Designing a minibinder against a DUF6455 protein

The target is a DUF6455 domain-containing protein from Rhodobacterales: MTNILKLGHPERHFWLTRSVARVMGLNLSECIHSGHLSAQDYSAMVTHCRTCAHADACERWLARQFDESETGPKDCVNADILCQLRQKTSRRRPS

The starting design is a 65-residue minibinder: PHLSDEEFEYAITGVITIKENIARARKAAKSGDSETALHNAENALEWANIPKFQRLAKIFREMMN

In silico complex, binder last:
């Protein structure tokens, strides 16, 4: 019981995913290097973004951001994982 | 350094997604769900046919060998 979902273009949503993360204070490359994000999870984030019906609104939201935002655009399909990454990467190191 | 972090991430995202789409297409075909099988095959081809991806994936593959 599955409707075939037309996905957005890979390159567009790769950039949207990275751009939303940057506005939220995240460098996804650093998240991978530190072990907080696997390559599998990264690819899943991009694919999830490709299912989003709000890409145009996401681009408009990005254009209005000047300072770091604690949250992404409304109804971002990656909101939960991005918030989890913020929590993991904002923690201070012991000592 | 053959690829920037962004280029590396783009290439690995495409490679992983293609492999997953192929696996899903094989599973769907085995169960007789031809529409899902075709959909996943088309998604794999969409990534595979992007010229930027082809160039970066070649470099990425060489780095993995």
């Amino acid at each position: 019981m599955t409707n075939i979902l037309k996905l957005g273009h890979p390159e567009r949503h790769f950039w949207l995913t990275r751009s939303v993360a940057r506005v939220m204070g995240l460098n996804l490359s650093e998240c991978i290097h530190s072990g907080h994000l696997s390559a599998q999870d990264y690819s899943a984030m991009v694919t999830h973004c490709r299912t989003c019906a709000h890409a145009d609104a996401c681009e408009r939201w990005l254009a209005r951001q000047f300072d770091e935002s604690e949250t992404g655009p409304k109804d971002c399909v990656n909101a939960d994982i991005l918030c989890q990454l913020r929590q993991k990467t904002s923690r201070r190191r012991p000592s | 350094p053959h690829l920037s972090d962004e280029e590396f991430e783009y290439a690995i995202t495409g490679v992983i997604t293609i492999k997953e789409n192929i696996a899903r297409a094989r599973k769907a075909a085995k169960s007789g769900d031809s529409e899902t099988a075709l959909h996943n095959a088309e998604n794999a081809l969409e990534w595979a046919n992007i010229p930027k991806f082809q160039r970066l994936a070649k470099i990425f593959r060489e780095m993995m060998n």

The site is mostly helical. The target offers nonpolar surface at Pro10, Phe14, Ile32, Ala39, Tyr42 and Val46, along with charges at Glu11, Arg18, Arg22 and Arg50. Every structure and outcome here reflects a computed prediction, and none is a laboratory measurement. Each mutant is compared with the parent sequence, meaning the best design so far. Target residues are marked as such, and all others belong to the binder.

1. Problem: Thr17, in the binder's first helix, only grazes target Ser43, Thr47 and Arg50. What does Thr17→Leu do? Solution: The swap is predicted to be strongly deleterious, and no reliable binding pose emerges. There may be too little room for leucine beside these polar residues. The parent sequence stays.

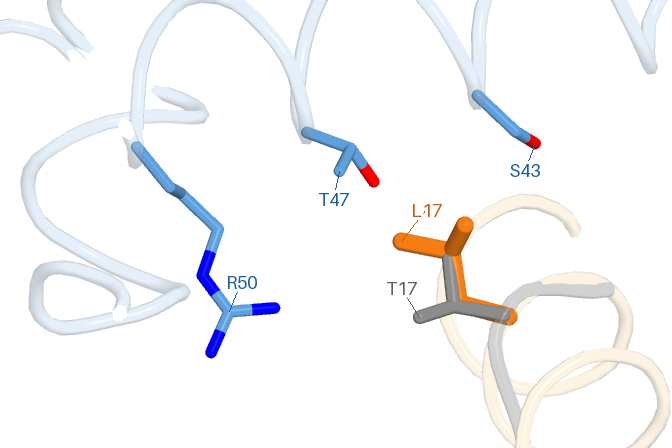
Thr17→Leu beside target Ser43, Thr47 and Arg50, with the old side chain gray, the new one orange and target residues blue. Only one of the repeated predictions is pictured each time, with dashes for its possible hydrogen bonds; the description keeps to bonds found in a majority of the models.

2. Problem: Lys52, in the third helix, forms a salt bridge with target Glu11. What follows from Lys52→Asp? Solution: Predicted affinity decreases, so lysine stays. The aspartate sits near target Glu11, probably replacing attraction with repulsion.

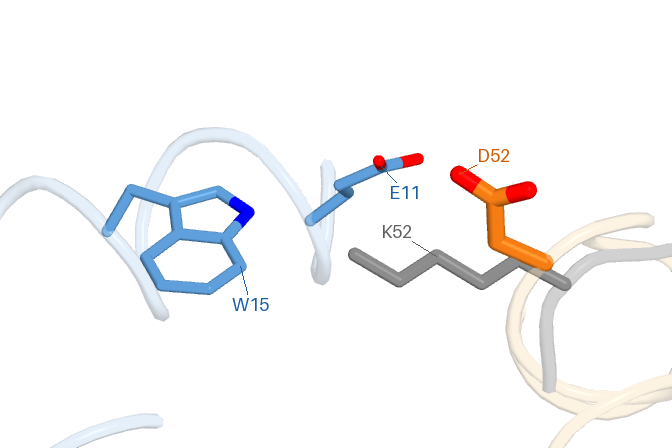
Lys52→Asp with target Glu11 and Trp15.

3. Problem: Ile12, in the first helix, just brushes target Ala39. How does Ile12→Met fare? Solution: It is predicted to be beneficial and joins the parent sequence. Met12 lies against target Ile32, Ala39 and Tyr42, while Glu9 gives up its contact with target Ile32. The longer, flexible side chain seems to reach a nonpolar patch that isoleucine misses.

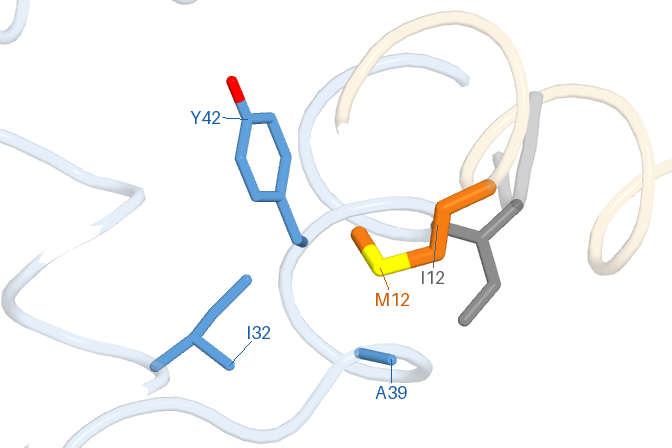
Ile12→Met with target Ile32, Ala39 and Tyr42.

4. Problem: Ile16, in the first helix, rests on target Ala39, Gln40 and Ser43, and His39, in the second, on target Ile4. What comes of Ile16→Val with His39→Ala? Solution: The pair is predicted to be neutral and is not kept. The contacts with target Ala39 and Ile4 are lost at these positions, which suggests that neither contributes much.

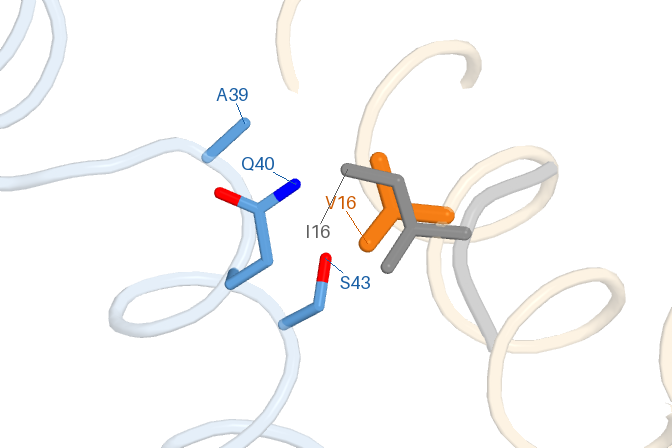
Ile16→Val with target Ala39, Gln40 and Ser43.

5. Problem: Tyr10, in the first helix, touches target Glu11 and Phe14, and Met12 covers target Ile32, Ala39 and Tyr42. What do Tyr10→Phe and Met12→Phe do? Solution: Predicted affinity is about the same, and the parent sequence stands. Each phenylalanine keeps its predecessor's contacts, so nonpolar bulk appears sufficient at both positions here.

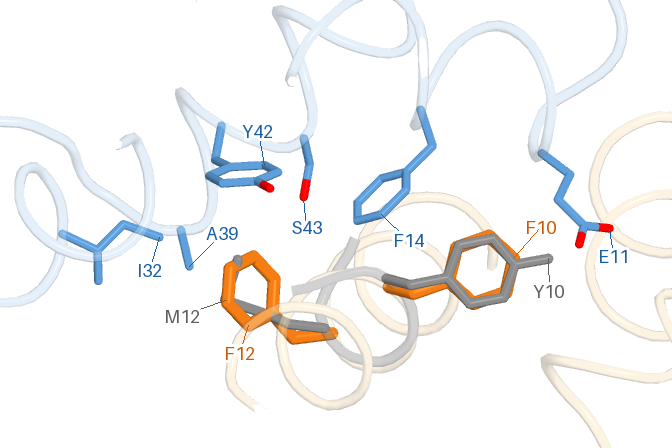
Met12→Phe and Tyr10→Phe with target Glu11, Phe14, Ile32, Ala39 and Tyr42.

6. Problem: Glu9, in the first helix, forms a salt bridge with target Arg18, hydrogen bonds to target Ser29 and Tyr42, and leans on target Phe14. Ile16 touches target Ala39, Gln40 and Ser43, and Asn43, in the second helix, skims target Leu7. How do Glu9→Asp, Ile16→Leu and Asn43→Ile fare? Solution: They bring a predicted loss and are dropped. Asp9 keeps the same partners, Leu16 retains only target Ala39, and Ile43 meets target Leu7 and Thr47. Poorer fit at position 16 may contribute, but no swap is isolated.

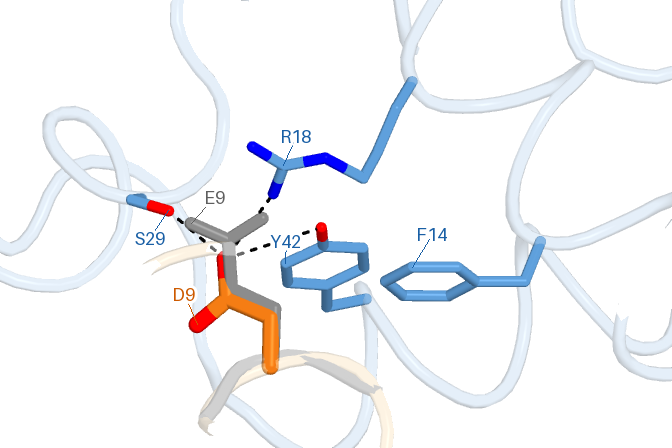
Glu9→Asp with target Phe14, Arg18, Ser29 and Tyr42.

7. Problem: Glu6, in the first helix, lies against target Phe14 and Arg18, and Tyr10 against target Glu11 and Phe14. Glu46, in the second helix, touches target Pro10 and pairs with target Arg50. What about Glu6→Asp, Tyr10→Ser and Glu46→Asp? Solution: The mutant is predicted to be harmful and is set aside. Asp46 keeps both contacts, but Asp6 hardly reaches the target, Ser10 loses target Glu11, and Met12 leaves target Ile32. Shorter side chains probably loosen the first helix's packing.

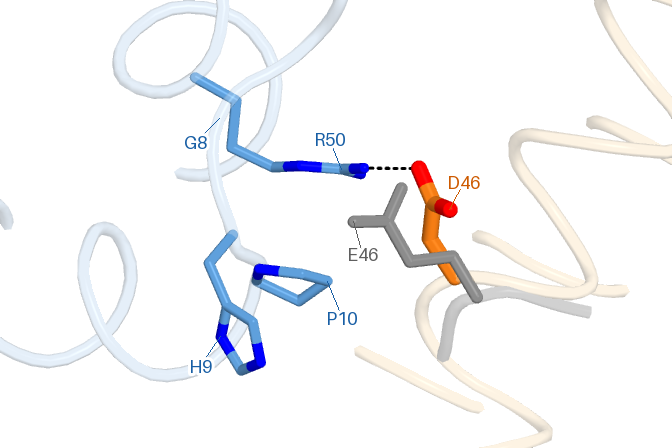
Glu46→Asp with target Gly8, His9, Pro10 and Arg50.

8. Problem: Glu9 makes polar bonds to target Arg18, Ser29 and Tyr42, while Ile50, in a loop, sits on target His9 and Pro10. What happens with Glu9→Leu and Ile50→Trp? Solution: There is a large predicted loss, with no dependable pose, and neither swap is kept. Leucine cannot make glutamate's polar bonds, and tryptophan may crowd the loop, so either could be responsible.

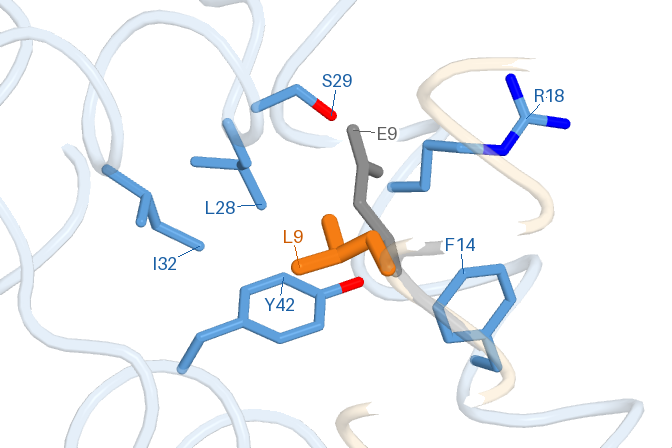
Glu9→Leu with target Phe14, Arg18, Ser29, Ile32 and Tyr42.

9. Problem: Tyr10 contacts target Glu11 and Phe14, Ile50 contacts target His9 and Pro10, and Lys52 pairs with target Glu11. What do Tyr10→Asn, Ile50→His and Lys52→Asn do? Solution: Predicted affinity decreases sharply, and the parent sequence stays. The binder cannot be placed with confidence, plausibly because it gives up nonpolar surface and a salt bridge at once.

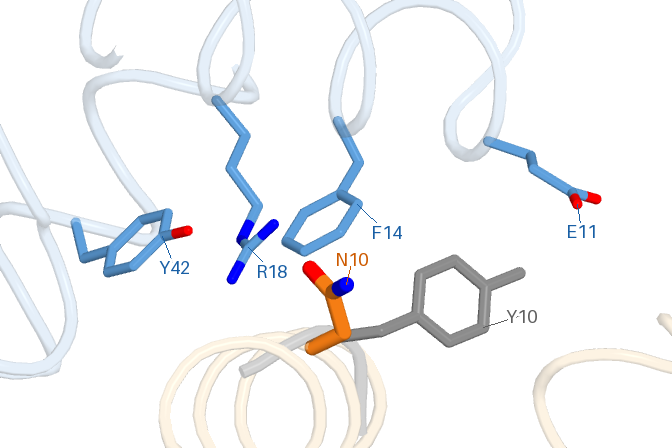
Tyr10→Asn laid onto the parent's pose, with target Glu11, Phe14, Arg18 and Tyr42.

10. Problem: Glu6 touches target Phe14 and Arg18, and Met12 touches target Ile32, Ala39 and Tyr42. How does Glu6→Asp combine with Met12→Phe? Solution: The pair is predicted to be very harmful and is discarded. Asp6 meets target Trp15 and forms a salt bridge with target Arg18, but Phe12 only grazes target Ala39, and Glu9 loses target Tyr42. Since Phe12 is tolerated in mutant 5, Asp6 or the combination may pull the helix out of position.

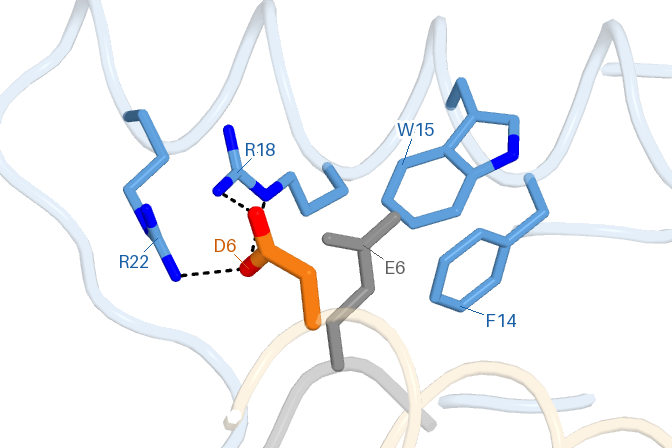
Glu6→Asp with target Phe14, Trp15, Arg18 and Arg22.

11. Problem: Glu9 bonds to target Arg18, Ser29 and Tyr42, Ile16 rests on target Ala39, Gln40 and Ser43, and Ile50 on target His9 and Pro10. What follows from Glu9→Lys, Ile16→Thr and Ile50→Leu? Solution: A large predicted loss leaves the parent sequence unchanged. Lys9 lacks the salt bridge and the hydrogen bond to target Tyr42, Thr16 loses target Ala39, and Leu50 trades target His9 for target Glu11. A positive charge near target Arg18 is a likely cause, though it is not tested alone.

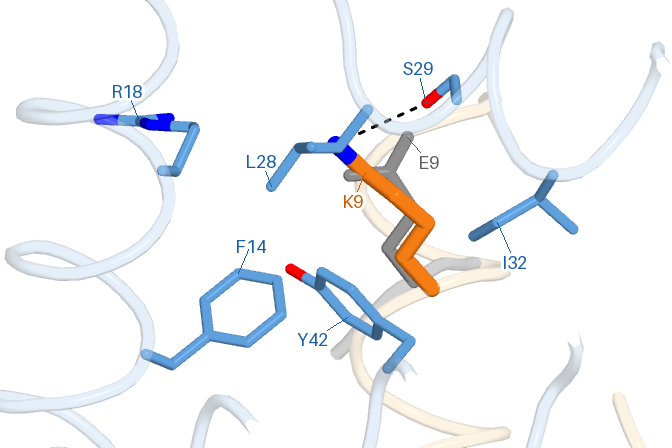
Glu9→Lys with target Phe14, Arg18, Ser29, Ile32 and Tyr42.

12. Problem: Glu6 meets target Phe14 and Arg18, Ile16 meets target Ala39, Gln40 and Ser43, and Ile50 meets target His9 and Pro10. What about Glu6→Asp, Ile16→Trp and Ile50→Phe? Solution: The mutant is predicted to be severely deleterious and is dropped. Its pose is too uncertain to explain the result, though the two bulky rings and the shortened acid are all suspects.

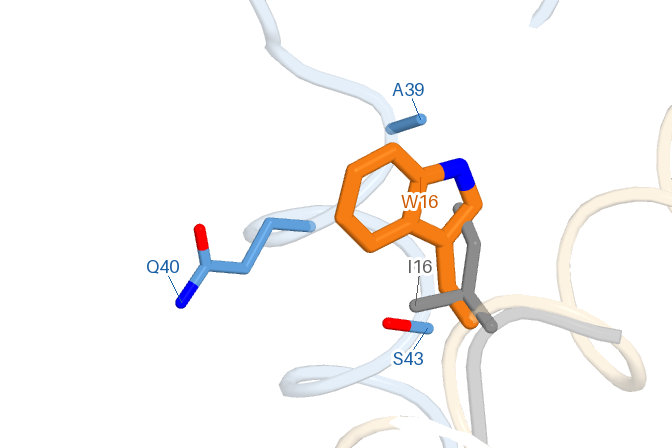
Ile16→Trp with target Ala39, Gln40 and Ser43.

13. Problem: Tyr10 lies on target Glu11 and Phe14, and Glu35, in the second helix, on target Ile4. What do Tyr10→Phe and Glu35→Ser change? Solution: They are predicted to be harmless but are not carried forward. Phe10 keeps both contacts and Ser35 makes no lasting one, so the tyrosine hydroxyl and the contact with target Ile4 look dispensable here.

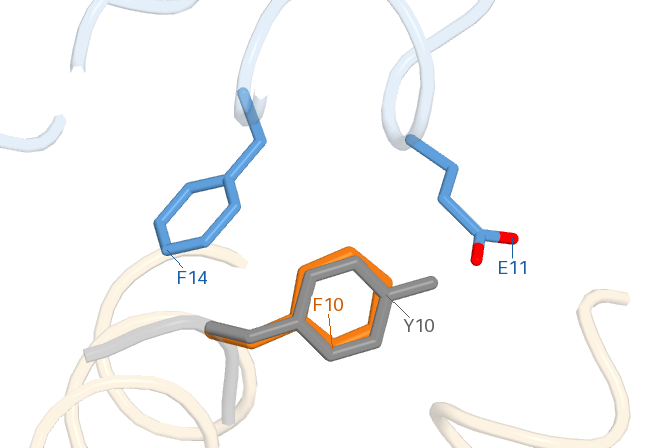
Tyr10→Phe with target Glu11 and Phe14.

14. Problem: Tyr10 touches target Glu11 and Phe14, and Glu20, further along that helix, skims target Gln40 and Ser43. Glu46 touches target Pro10 and pairs with target Arg50. How do Tyr10→Ile, Glu20→Gln and Glu46→Leu fare? Solution: Predicted affinity decreases greatly, and none is kept. Ile10 retains only target Phe14, Gln20 remains peripheral, Leu46 loses the salt bridge, and Met12 slips off target Ile32. Losing the ring, the negative charges or both probably outweighs new hydrogen bonds from Thr17 and Asn43.

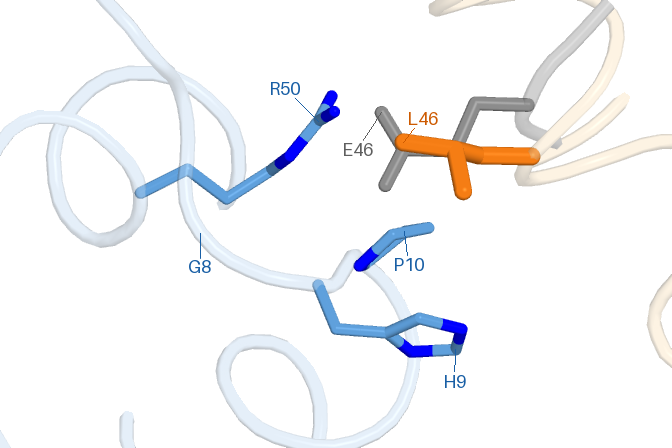
Glu46→Leu with target Gly8, His9, Pro10 and Arg50.

15. Problem: In the first helix, Asp5 scarcely reaches target Arg18 and Ser29, and Thr13 sits on target Ser43 and Val46. What comes of Asp5→Glu with Thr13→Ala? Solution: The pair is predicted to be helpful and enters the parent sequence. Glu5 forms a salt bridge with target Arg18, as Glu6 now does, hydrogen bonds to target Asn27 and touches target Ser29. Ala13 keeps only target Ser43. Glutamate's extra reach is a plausible reason, though removing threonine's hydroxyl could also help.

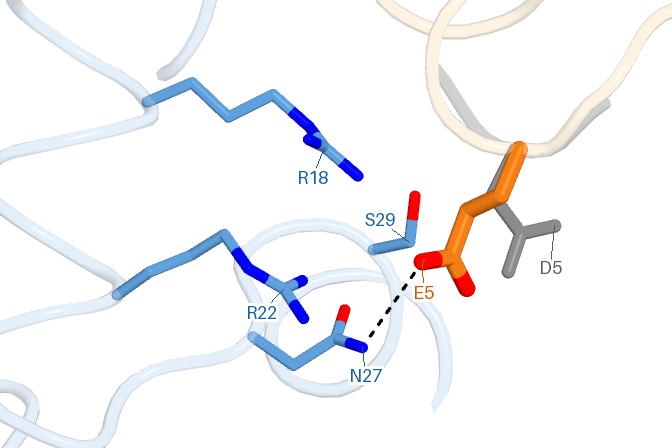
Asp5→Glu with target Arg18, Arg22, Asn27 and Ser29.

16. Problem: Ala13 touches target Ser43, and Lys52 pairs with target Glu11. What do Ala13→Val and Lys52→Arg do? Solution: Predicted affinity increases, and both are kept. Val13 nestles among target Phe14, Tyr42, Ser43 and Val46, and Arg52 preserves the salt bridge. Glu5 gains a bridge to target Arg22, while Glu6 loses its bridge to target Arg18. Filling a largely nonpolar hollow may explain the gain, but the two swaps cannot be separated.

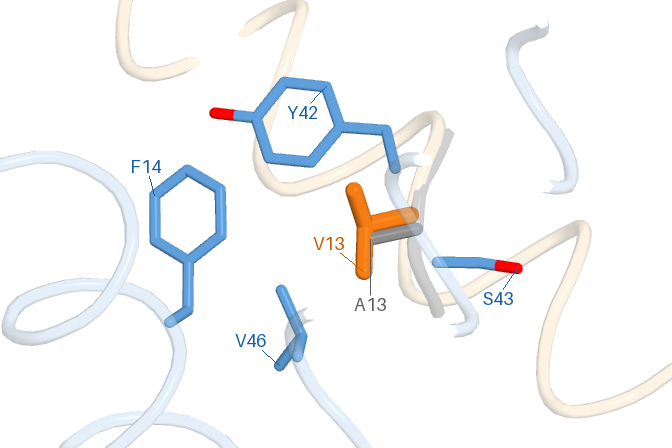
Ala13→Val with target Phe14, Tyr42, Ser43 and Val46.

17. Problem: Glu35 rests on target Ile4. What is the effect of Glu35→Gln? Solution: It is predicted to be neutral, so glutamate stays. Gln35 has no persistent partner, again suggesting that this contact matters little.

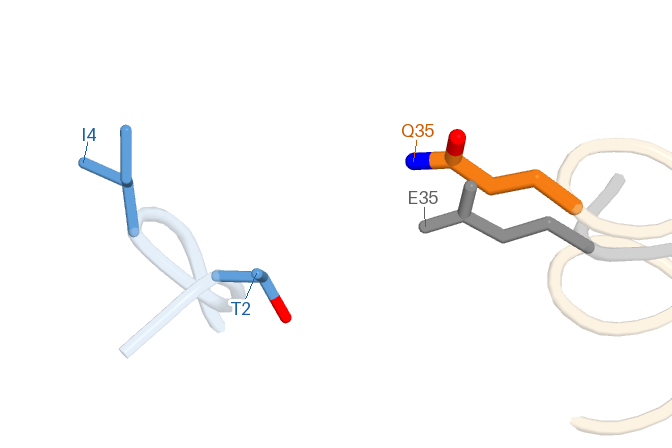
Glu35→Gln with target Thr2 and Ile4.

18. Problem: Asn21, in the first helix, has no regular target contact, Ile50 sits on target His9 and Pro10, and Arg52 pairs with target Glu11. What follows from Asn21→Asp, Ile50→Lys and Arg52→Lys? Solution: The result is a predicted gain, and all three are kept. The binder shifts, with Asp21 bridging to target Arg50, Lys50 taking over target Glu11, and Lys52 merely brushing target Trp15. Glu5 loses both salt bridges, while Glu6 regains one with target Arg18 and Tyr10 hydrogen bonds to target Glu11. The new charge pairs probably favor this pose, though no single swap can be credited.

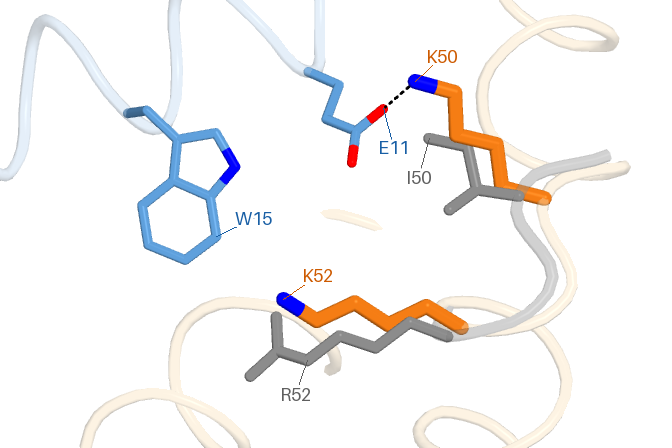
Ile50→Lys and Arg52→Lys with target Glu11 and Trp15, the old binder laid onto the new pose.

Mutant 18 is the best design, with a large predicted gain over the start: PHLSEEEFEYAMVGVITIKEDIARARKAAKSGDSETALHNAENALEWANKPKFQRLAKIFREMMN

It carries Asp5→Glu, Ile12→Met, Thr13→Val, Asn21→Asp and Ile50→Lys, and its interface is modelled with confidence.

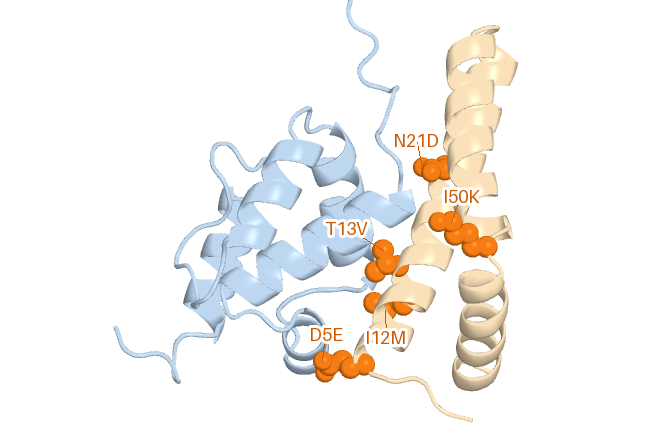
The final complex, with the target pale blue, the binder pale orange and side chains that differ from the start as orange spheres.

The predictions favor a binder whose first helix carries most of the interface. They favor Glu9 among target Arg18, Ser29 and Tyr42, with glutamates at positions 5 and 6 nearby. For packing, they prefer an aromatic ring at 10 against target Phe14, methionine at 12 toward target Ile32, valine at 13, and isoleucine or valine at 16. Around this core they favor matched charges: an acid facing target Arg50, from position 46 or 21, and a base facing target Glu11, from 52 or 50. Positions 35 and 39 appear tolerant.

The clearest things to avoid are leucine at 17 and aspartate at 52, each predicted to be harmful alone. Evidence from combined swaps is less certain, but it argues against removing the acid at 9, shortening Glu6, losing the ring at 10, and placing large aromatics at 16 or 50.